Changes to a minibinder against an EthD domain-containing protein

The target was an EthD domain-containing protein from Actinomycetes.

Target sequence: MSNDGPCLAFEVYRWAGTTSEEFRTHYKDVHAQIGKKIPGLVWYESFMNKDAQEGWPVIGGAPKPDAIVVMMFDSEESKQNVAQSAAWDEAAEDDIGFCSHFEIFEVERFTWIPESSLRQPYGEEVASLS

Starting binder sequence: MKDRKEIIKEIKEAGKSMFRKNKGYKVDKEKVKEAIELMEELLKMVPFSDSSKRHLNKNIEFLKELLK

Folding the sequences together gives this model.
């Protein structure tokens, strides 16, 4: 099935003065509530990095993002116009205080195992619905 | 005078470049100073929520400590 709309992915990085817990809490309570208002979104999810290190900076390798965010739009027009929406502007202002930067790129979603409300391993027999 | 969208863009560019690997992960103090000044200007222009303002002020102070 191929009804997926155009999709953006974000790698989001926190300021070092913001702890992982503070980042997740503010994102959940404030930032995502703003992001939900972006016109044309049909799918919006964020995946928080549970391995993020606290404090001043990771030595040795490139830093890992504190979150991966995905947004799918109902149309190419909605995606192309995203940066012109009031909700986007509000989100960009909000993120300045706790995010140092992010990287955006277009993605194509492939769903290999669909999520089920029953939460069963893929391919196992489900009890009769009768 | 810069508008708020340009200020936000410049803060993000400074944040991205402060700790770049090609500088050996050393702090670029000029970029830190630039970010602080722009953040303080943004605070005057935007009615941030209490939570957003708290985080912004906390990180301004963190960045100031990097300059010492």
């Amino acid at each position: 099935m191929s009804n997926d709309g155009p999709c953006l992915a974000f790698e989001v990085y926190r300021w070092a003065g913001t702890t992982s817990e503070e980042f997740r809490t503010h994102y959940k309570d404030v930032h995502a509530q703003i992001g939900k208002k972006i016109p044309g979104l049909v799918w919006y999810e964020s995946f928080m990095n549970k391995d993020a290190q606290e404090g001043w900076p990771v030595i040795g390798g490139a830093p890992k993002p504190d979150a991966i965010v995905v947004m799918m739009f109902d149309s190419e027009e909605s995606k192309q116009n995203v940066a012109q929406s009031a909700a986007w502007d509000e989100a960009a202002e909000d993120d300045i205080g706790f995010c140092s930067h992010f990287e955006i790129f277009e993605v194509e979603r492939f769903t290999w195992i669909p999520e089920s409300s029953l939460r069963q391993p893929y391919g196992e027999e489900v009890a009769s619905l009768s | 005078m810069k508008d708020r969208k340009e200020i936000i863009k410049e803060i993000k560019e400074a944040g991205k470049s402060m700790f770049r690997k090609n500088k050996g992960y050393k702090v670029d103090k000029e970029k830190v100073k630039e970010a602080i000044e722009l953040m303080e200007e943004l605070l005057k222009m935007v009615p941030f929520s209490d939570s957003s303002k708290r985080h912004l002020n906390k990180n301004i102070e963190f960045l100031k400590e990097l300059l010492k």

All structures and effects described here were computed from models of the interface, not measured by experiment.

Step 1 made K12Q, F19Y and R20Y in the binder's first helix. K12 had formed a salt bridge with target D95 and touched I96 and F102, F19 had rested on target W56, and R20 had no steady partner. Predicted binding was reduced, so the starting design remained the running best. The variant could not be placed confidently on the target, though removing the charge opposite D95 was one plausible cost.

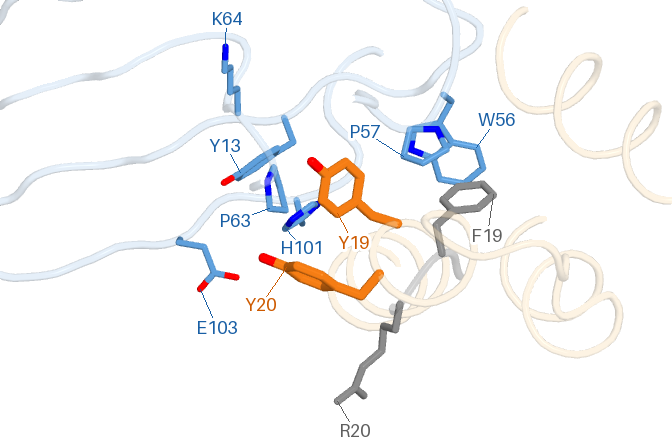
F19Y and R20Y near target Y13, W56, H101 and E103, with old side chains in gray, new ones in orange and target residues in blue. In every panel, a dashed line is a polar contact in that particular model; a bond that most other predictions lack is treated as absent in the text.

Step 2 paired Y25I, at a loop position with no lasting target contact, with F62E in the third helix, where the ring had covered target A16, G17 and W56. The pair reduced predicted binding and was dropped. No reliable complex emerged, but a carboxylate would probably suit that largely nonpolar patch poorly.

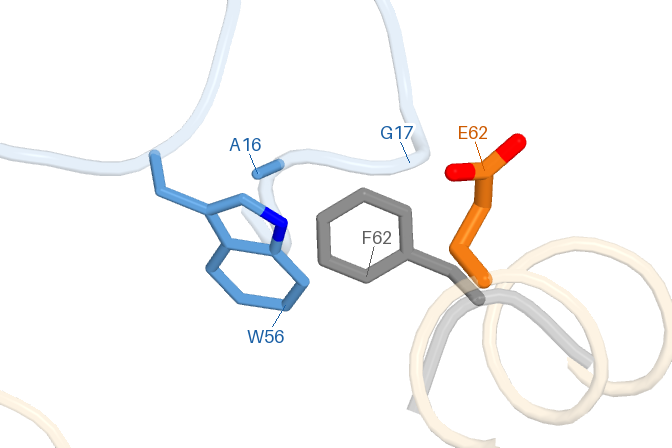
F62E beside target A16, G17 and W56.

Step 3 combined K5H, K16Y and H55M. The first-helix lysines had formed salt bridges with target D89 and E103 respectively, while H55 in the third helix had touched target E22, H26, G97 and F98. Predicted binding was essentially unchanged, and the changes were not kept. H5 and Y16 still touched those acidic residues without salt bridges, and M55 met target T18, E22, H26 and F98. Either the bridges mattered little or the new packing offset their loss.

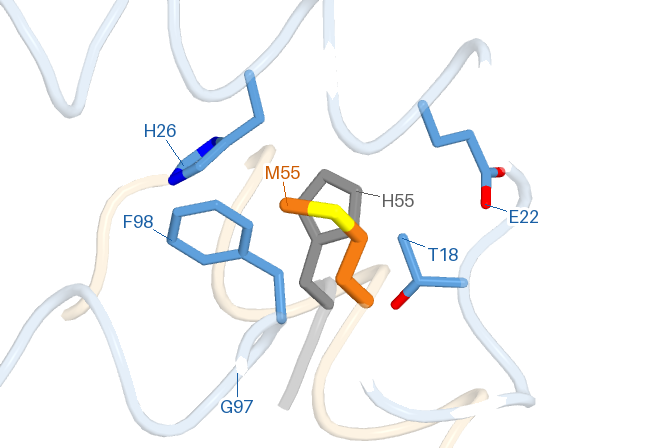
H55M among target T18, E22, H26, G97 and F98.

Step 4 introduced G15E, H55A and F62L. G15 in the first helix had grazed target W15, S100 and H101, H55 had lain against target H26 and its neighbors, and F62 had covered target A16, G17 and W56. Predicted binding was reduced, and the set was discarded. The binder's placement was uncertain. Glutamate may have crowded a close approach, or the smaller residues at 55 and 62 may have left gaps.

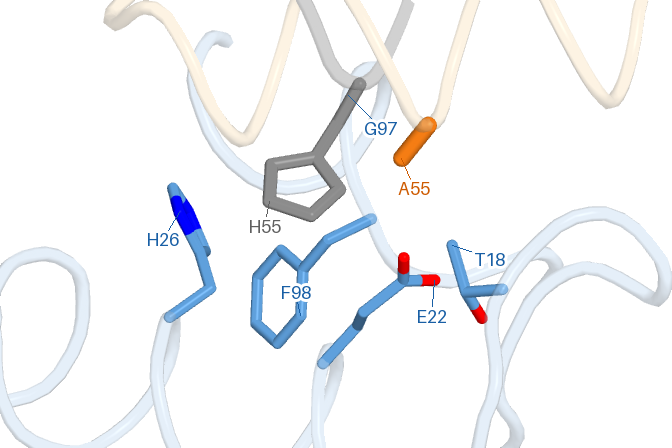
H55A facing target E22, H26 and F98.

Step 5 made Y25G and V27I in the loop and L42A in the second helix. Y25 had no steady partner, V27 had touched target W56, and L42 had leaned on target I96. Predicted binding was greatly improved, and this became the running best. Neither loop residue now held a steady contact and A42 only brushed I96, but binder K12 reached target A92 and binder F48 reached target I96. Less bulk may have let the binder settle better, although the contacts did not explain so large a gain.

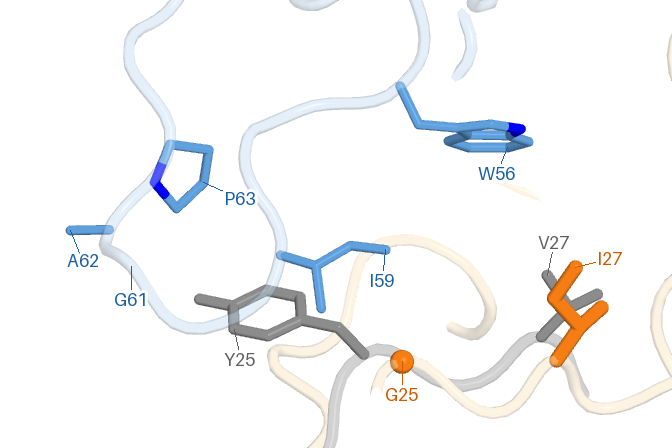
Y25G and V27I near target W56, I59, G61, A62 and P63.

Step 6 brought N59Y and L66N into the third helix. N59 had sat against target W15 and hydrogen-bonded to the backbone of G17, T18 and G97, while L66 had touched target W56. A large reduction in predicted binding ruled the pair out. There was no dependable structure, but tyrosine probably could not reproduce the hydrogen bonds of a compact amide.

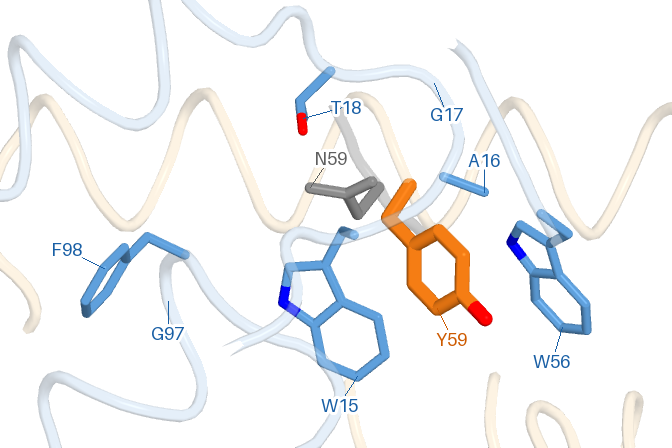
N59Y among target W15, G17, T18 and G97.

Step 7 tried M18L and K21I in the first helix, where M18 had contacted target W15 and K21 had no regular partner. With predicted binding about unchanged, the running best stood. L18 touched target W15 and W56, and I21 remained unengaged, suggesting that leucine could do methionine's nonpolar job.

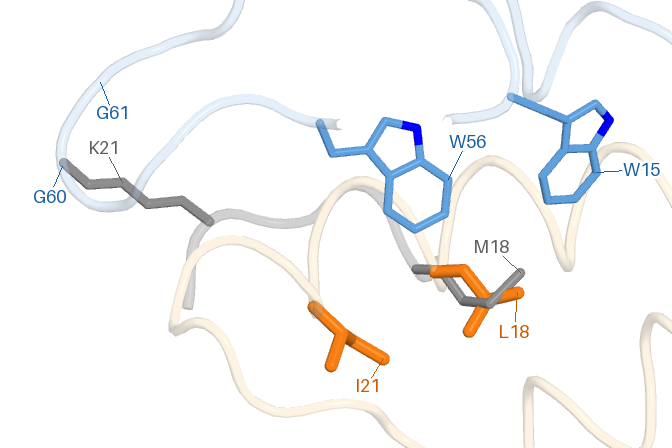
M18L and K21I near target W15, W56, G60 and G61.

Step 8 joined I8M in the first helix to S51N in the third. I8 had fitted against target A92, E93 and I96, and S51 had hydrogen-bonded to target H26. Predicted binding was reduced, and neither change was retained. M8 lost target A92, while N51 only skimmed target H26 and V30. Poorer fit or the missing hydrogen bond could have been responsible.

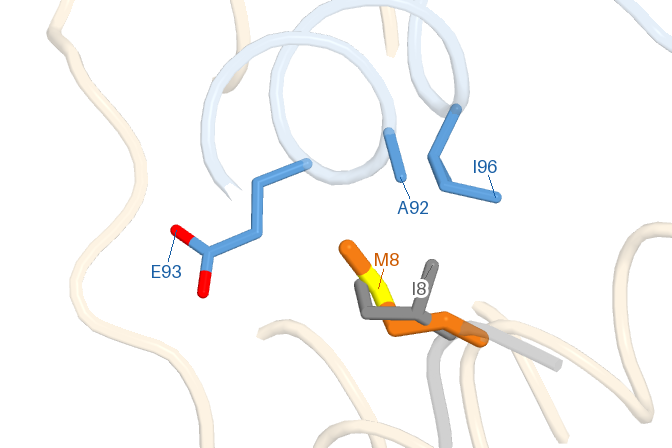
I8M against target A92, E93 and I96.

Step 9 made G15F and V46H. G15 had lightly touched target W15, S100 and H101, and V46, in the loop after the second helix, had rested on target E93. This sharply reduced predicted binding and was set aside. The complex could not be modelled with confidence, but as with G15E, there may have been too little room for a large side chain at 15.

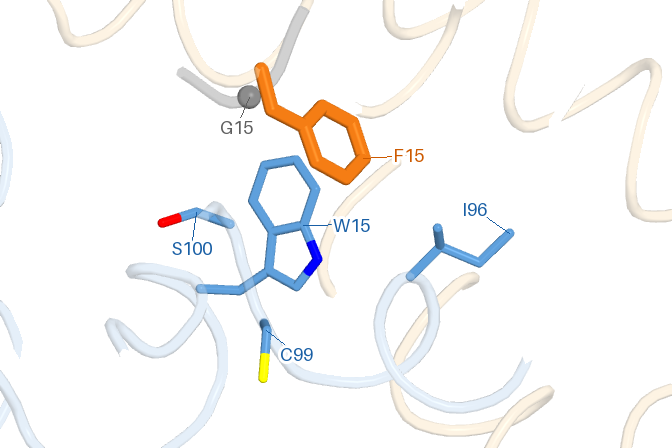
G15F beside target W15, I96, C99 and S100.

Step 10 introduced F19H and S52H. In the running best, F19 had touched target Y13, P63 and H101, and S52 in the third helix had hydrogen-bonded to target D94. Predicted binding was greatly reduced, and both were dropped. H19 kept similar neighbors and H52 bonded to the backbone of target D94 and G97, but binder S51 and H55 lost target H26. The larger residue at 52 may have displaced its helix, and histidine may have been too polar at 19.

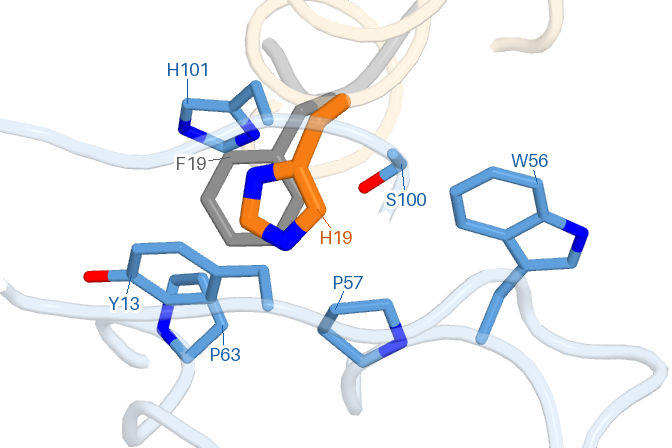
F19H among target Y13, P57, P63 and H101.

Step 11 paired N22L with H55L. N22, late in the first helix, had only brushed target G60, while H55 had contacted target E22, H26 and F98. Predicted binding improved, giving a new running best. Binder L22 reached target W56 and P57, L55 kept the histidine's partners, and binder R54 gained a salt bridge with target E22. Added nonpolar contact was a likely benefit, though neither change was tested alone.

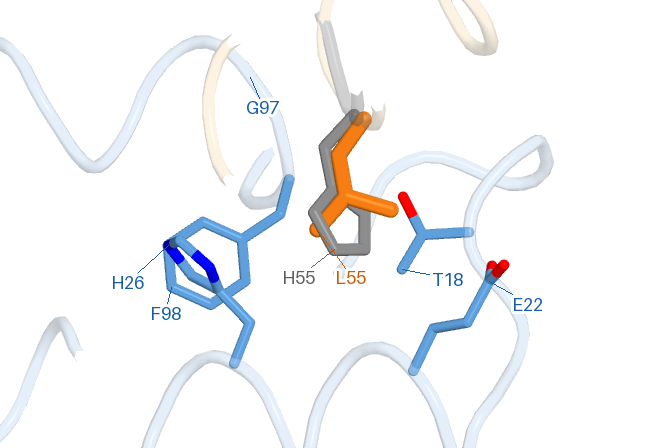
H55L facing target E22, H26 and F98.

Step 12 made M18V and M39I. Both methionines had touched target W15, M39 from the second helix, and M18 had also reached target W56. Predicted binding was strongly reduced, so the methionines stayed. I39 still met W15, but V18 had no steady contact, and binder N59 lost its hydrogen bond to target G97. Valine was probably too short to reach where methionine and leucine had.

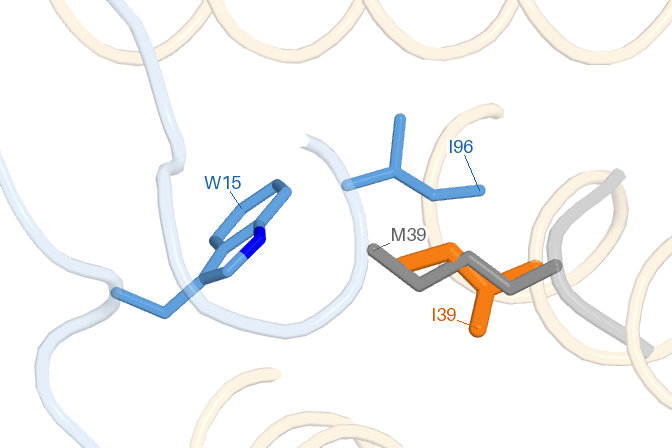
M39I beside target W15 and I96.

Step 13 tried A42Y and S51Y, where A42 had grazed target I96 and S51 had hydrogen-bonded to target H26. The result was a large reduction in predicted binding, and neither was kept. Each tyrosine lay against its predecessor's partner, but the hydrogen bond disappeared and binder V46 lost target E93. The rings may have held the surfaces apart.

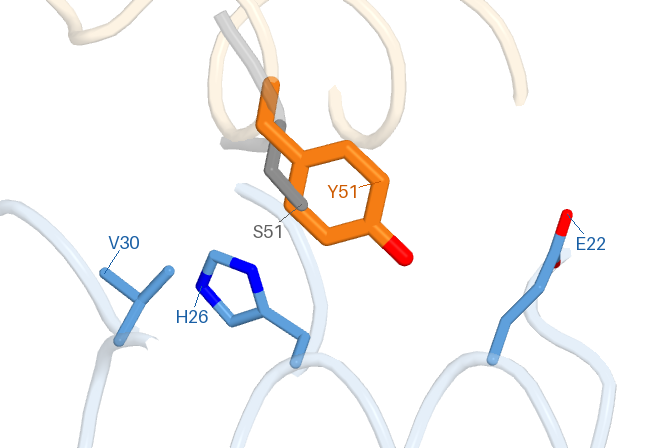
S51Y near target E22, H26 and V30.

Step 14 combined V46N, S51Y and F62Q. V46 had touched target E93, S51 had bonded to target H26, and F62 had covered target A16 and G17. Predicted binding was greatly reduced, leaving the running best in place. N46 had no steady partner and Q62 retained only G17. Y51 met target H26 and V30, which apparently did not compensate for the lost packing and hydrogen bond.

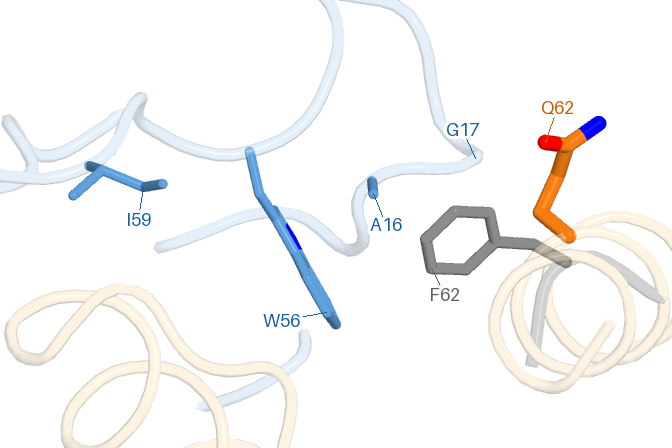
F62Q beside target A16, G17, W56 and I59.

Step 15 made K12V and V46H. K12 had formed its salt bridge with target D95 while touching A92 and I96, and V46 had rested on target E93. Together they sharply reduced predicted binding and were discarded. V12 only skimmed target S100 and H101, and H46 hardly reached E93, so both positions seemed to have lost useful contacts.

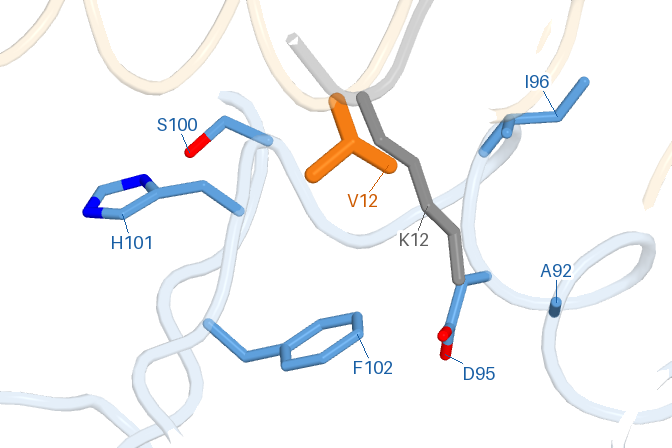
K12V near target A92, D95, I96, S100 and H101.

Step 16 restored starting residues through I27V and L55H. I27 had no steady partner, and L55 had touched target E22, H26 and F98. Predicted binding was reduced, so I27 and L55 stayed. V27 was also unengaged, and H55 added a hydrogen bond to target T18, but binder R54 lost its salt bridge and binder L22 lost target P57. Taken with step 11, this suggested that a nonpolar residue suited position 55 better than histidine.

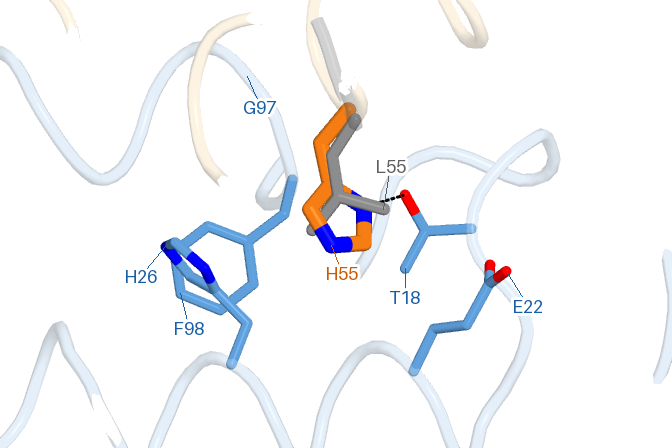
L55H among target T18, E22, H26, G97 and F98.

Step 17 paired I8V with L56T. I8 had contacted target A92, E93 and I96, and L56 in the third helix had touched target I96 and G97. Predicted binding was improved, and both were carried forward. V8 kept the same partners, T56 kept only G97, and binder I11 reached target W15. As in step 5, smaller side chains around target I96 may have allowed a better fit.

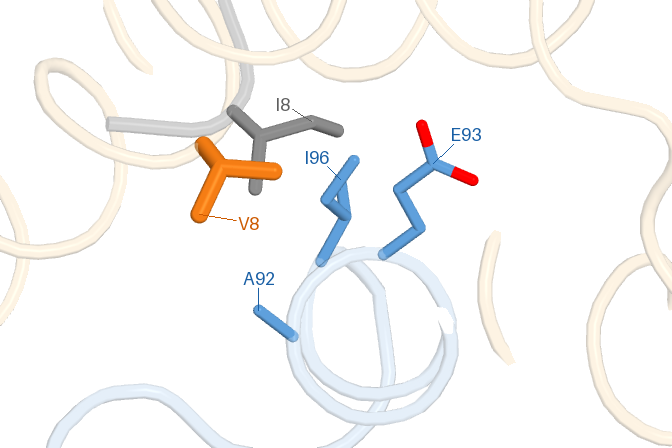
I8V against target A92, E93 and I96.

Step 18 introduced F19I and L55M. By then F19 had been touching target Y13, W56, P63 and H101, and L55 target T18, E22 and H26. The pair improved predicted binding and entered the running best. I19 kept the ring's partners and added target S100, M55 exchanged target E22 for F98, and binder L22 and K23 gained target P63 and A62 respectively. Both positions stayed nonpolar, so better shape matching was a plausible explanation.

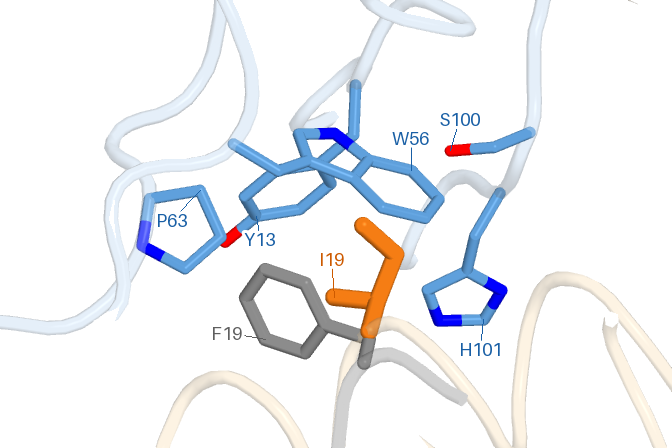
F19I among target Y13, W56, P63, S100 and H101.

Step 19 made K12Q and K23F in the first helix. K12 had held its salt bridge with target D95, and K23 had touched target A62. Predicted binding was greatly reduced, and the pair was dropped. Q12 made only glancing contacts, and although F23 met target A62 and P63, binder L22 lost P63 and binder L66 lost target W56. The missing charge was a likely cost, perhaps compounded by the ring displacing its neighbors.

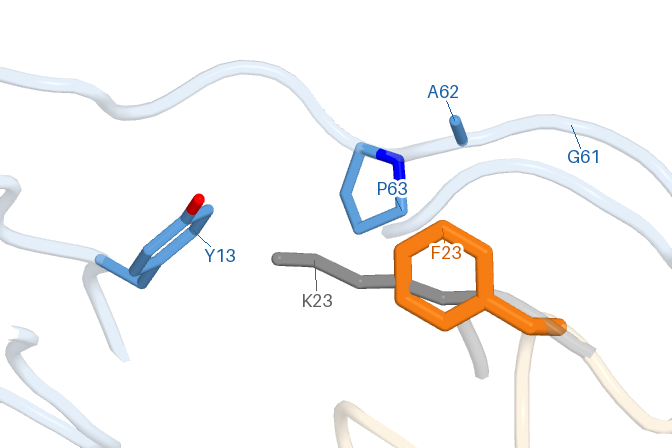
K23F near target Y13, G61, A62 and P63.

The best design overall came from step 18, with predicted binding greatly improved over the start and a confidently modelled interface. It carried I8V, F19I, N22L, Y25G, V27I, L42A, H55M and L56T.

Final binder sequence: MKDRKEIVKEIKEAGKSMIRKLKGGKIDKEKVKEAIELMEEALKMVPFSDSSKRMTNKNIEFLKELLK

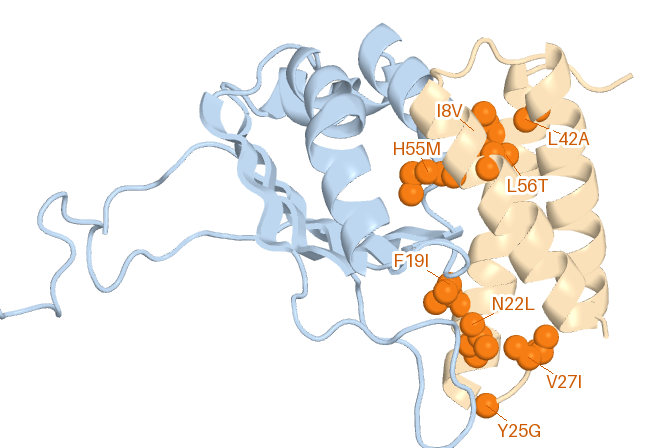
The whole final complex, with the target in pale blue, the binder in pale orange and side chains that differ from the start as orange spheres.

The predictions favored nonpolar cover over target W15 and W56, supplied by binder I11, M18, I19, L22, M39, F62, L63 and L66. Within that group they favored methionine or leucine at 18, isoleucine at 19 and phenylalanine at 62. Around target I96 and G97 they preferred compact residues, namely binder V8, A42 and T56, with V46 against target E93. Binder position 55, facing target H26 and F98, fared best with methionine or leucine. The favored polar contacts were binder K12 with target D95, binder S51 and S52 with target H26 and D94, and binder N59 with the target backbone at G17 and G97.

The predictions argued against large side chains at binder positions 15, 42, 51 and 52, more polar replacements at 19, 46, 62 and 66, a short residue at 18, and loss of the charge at 12 or the amide at 59. Because every step combined changes, these preferences remained inferences, best supported where different combinations pointed the same way, as at positions 12, 46, 51 and 62.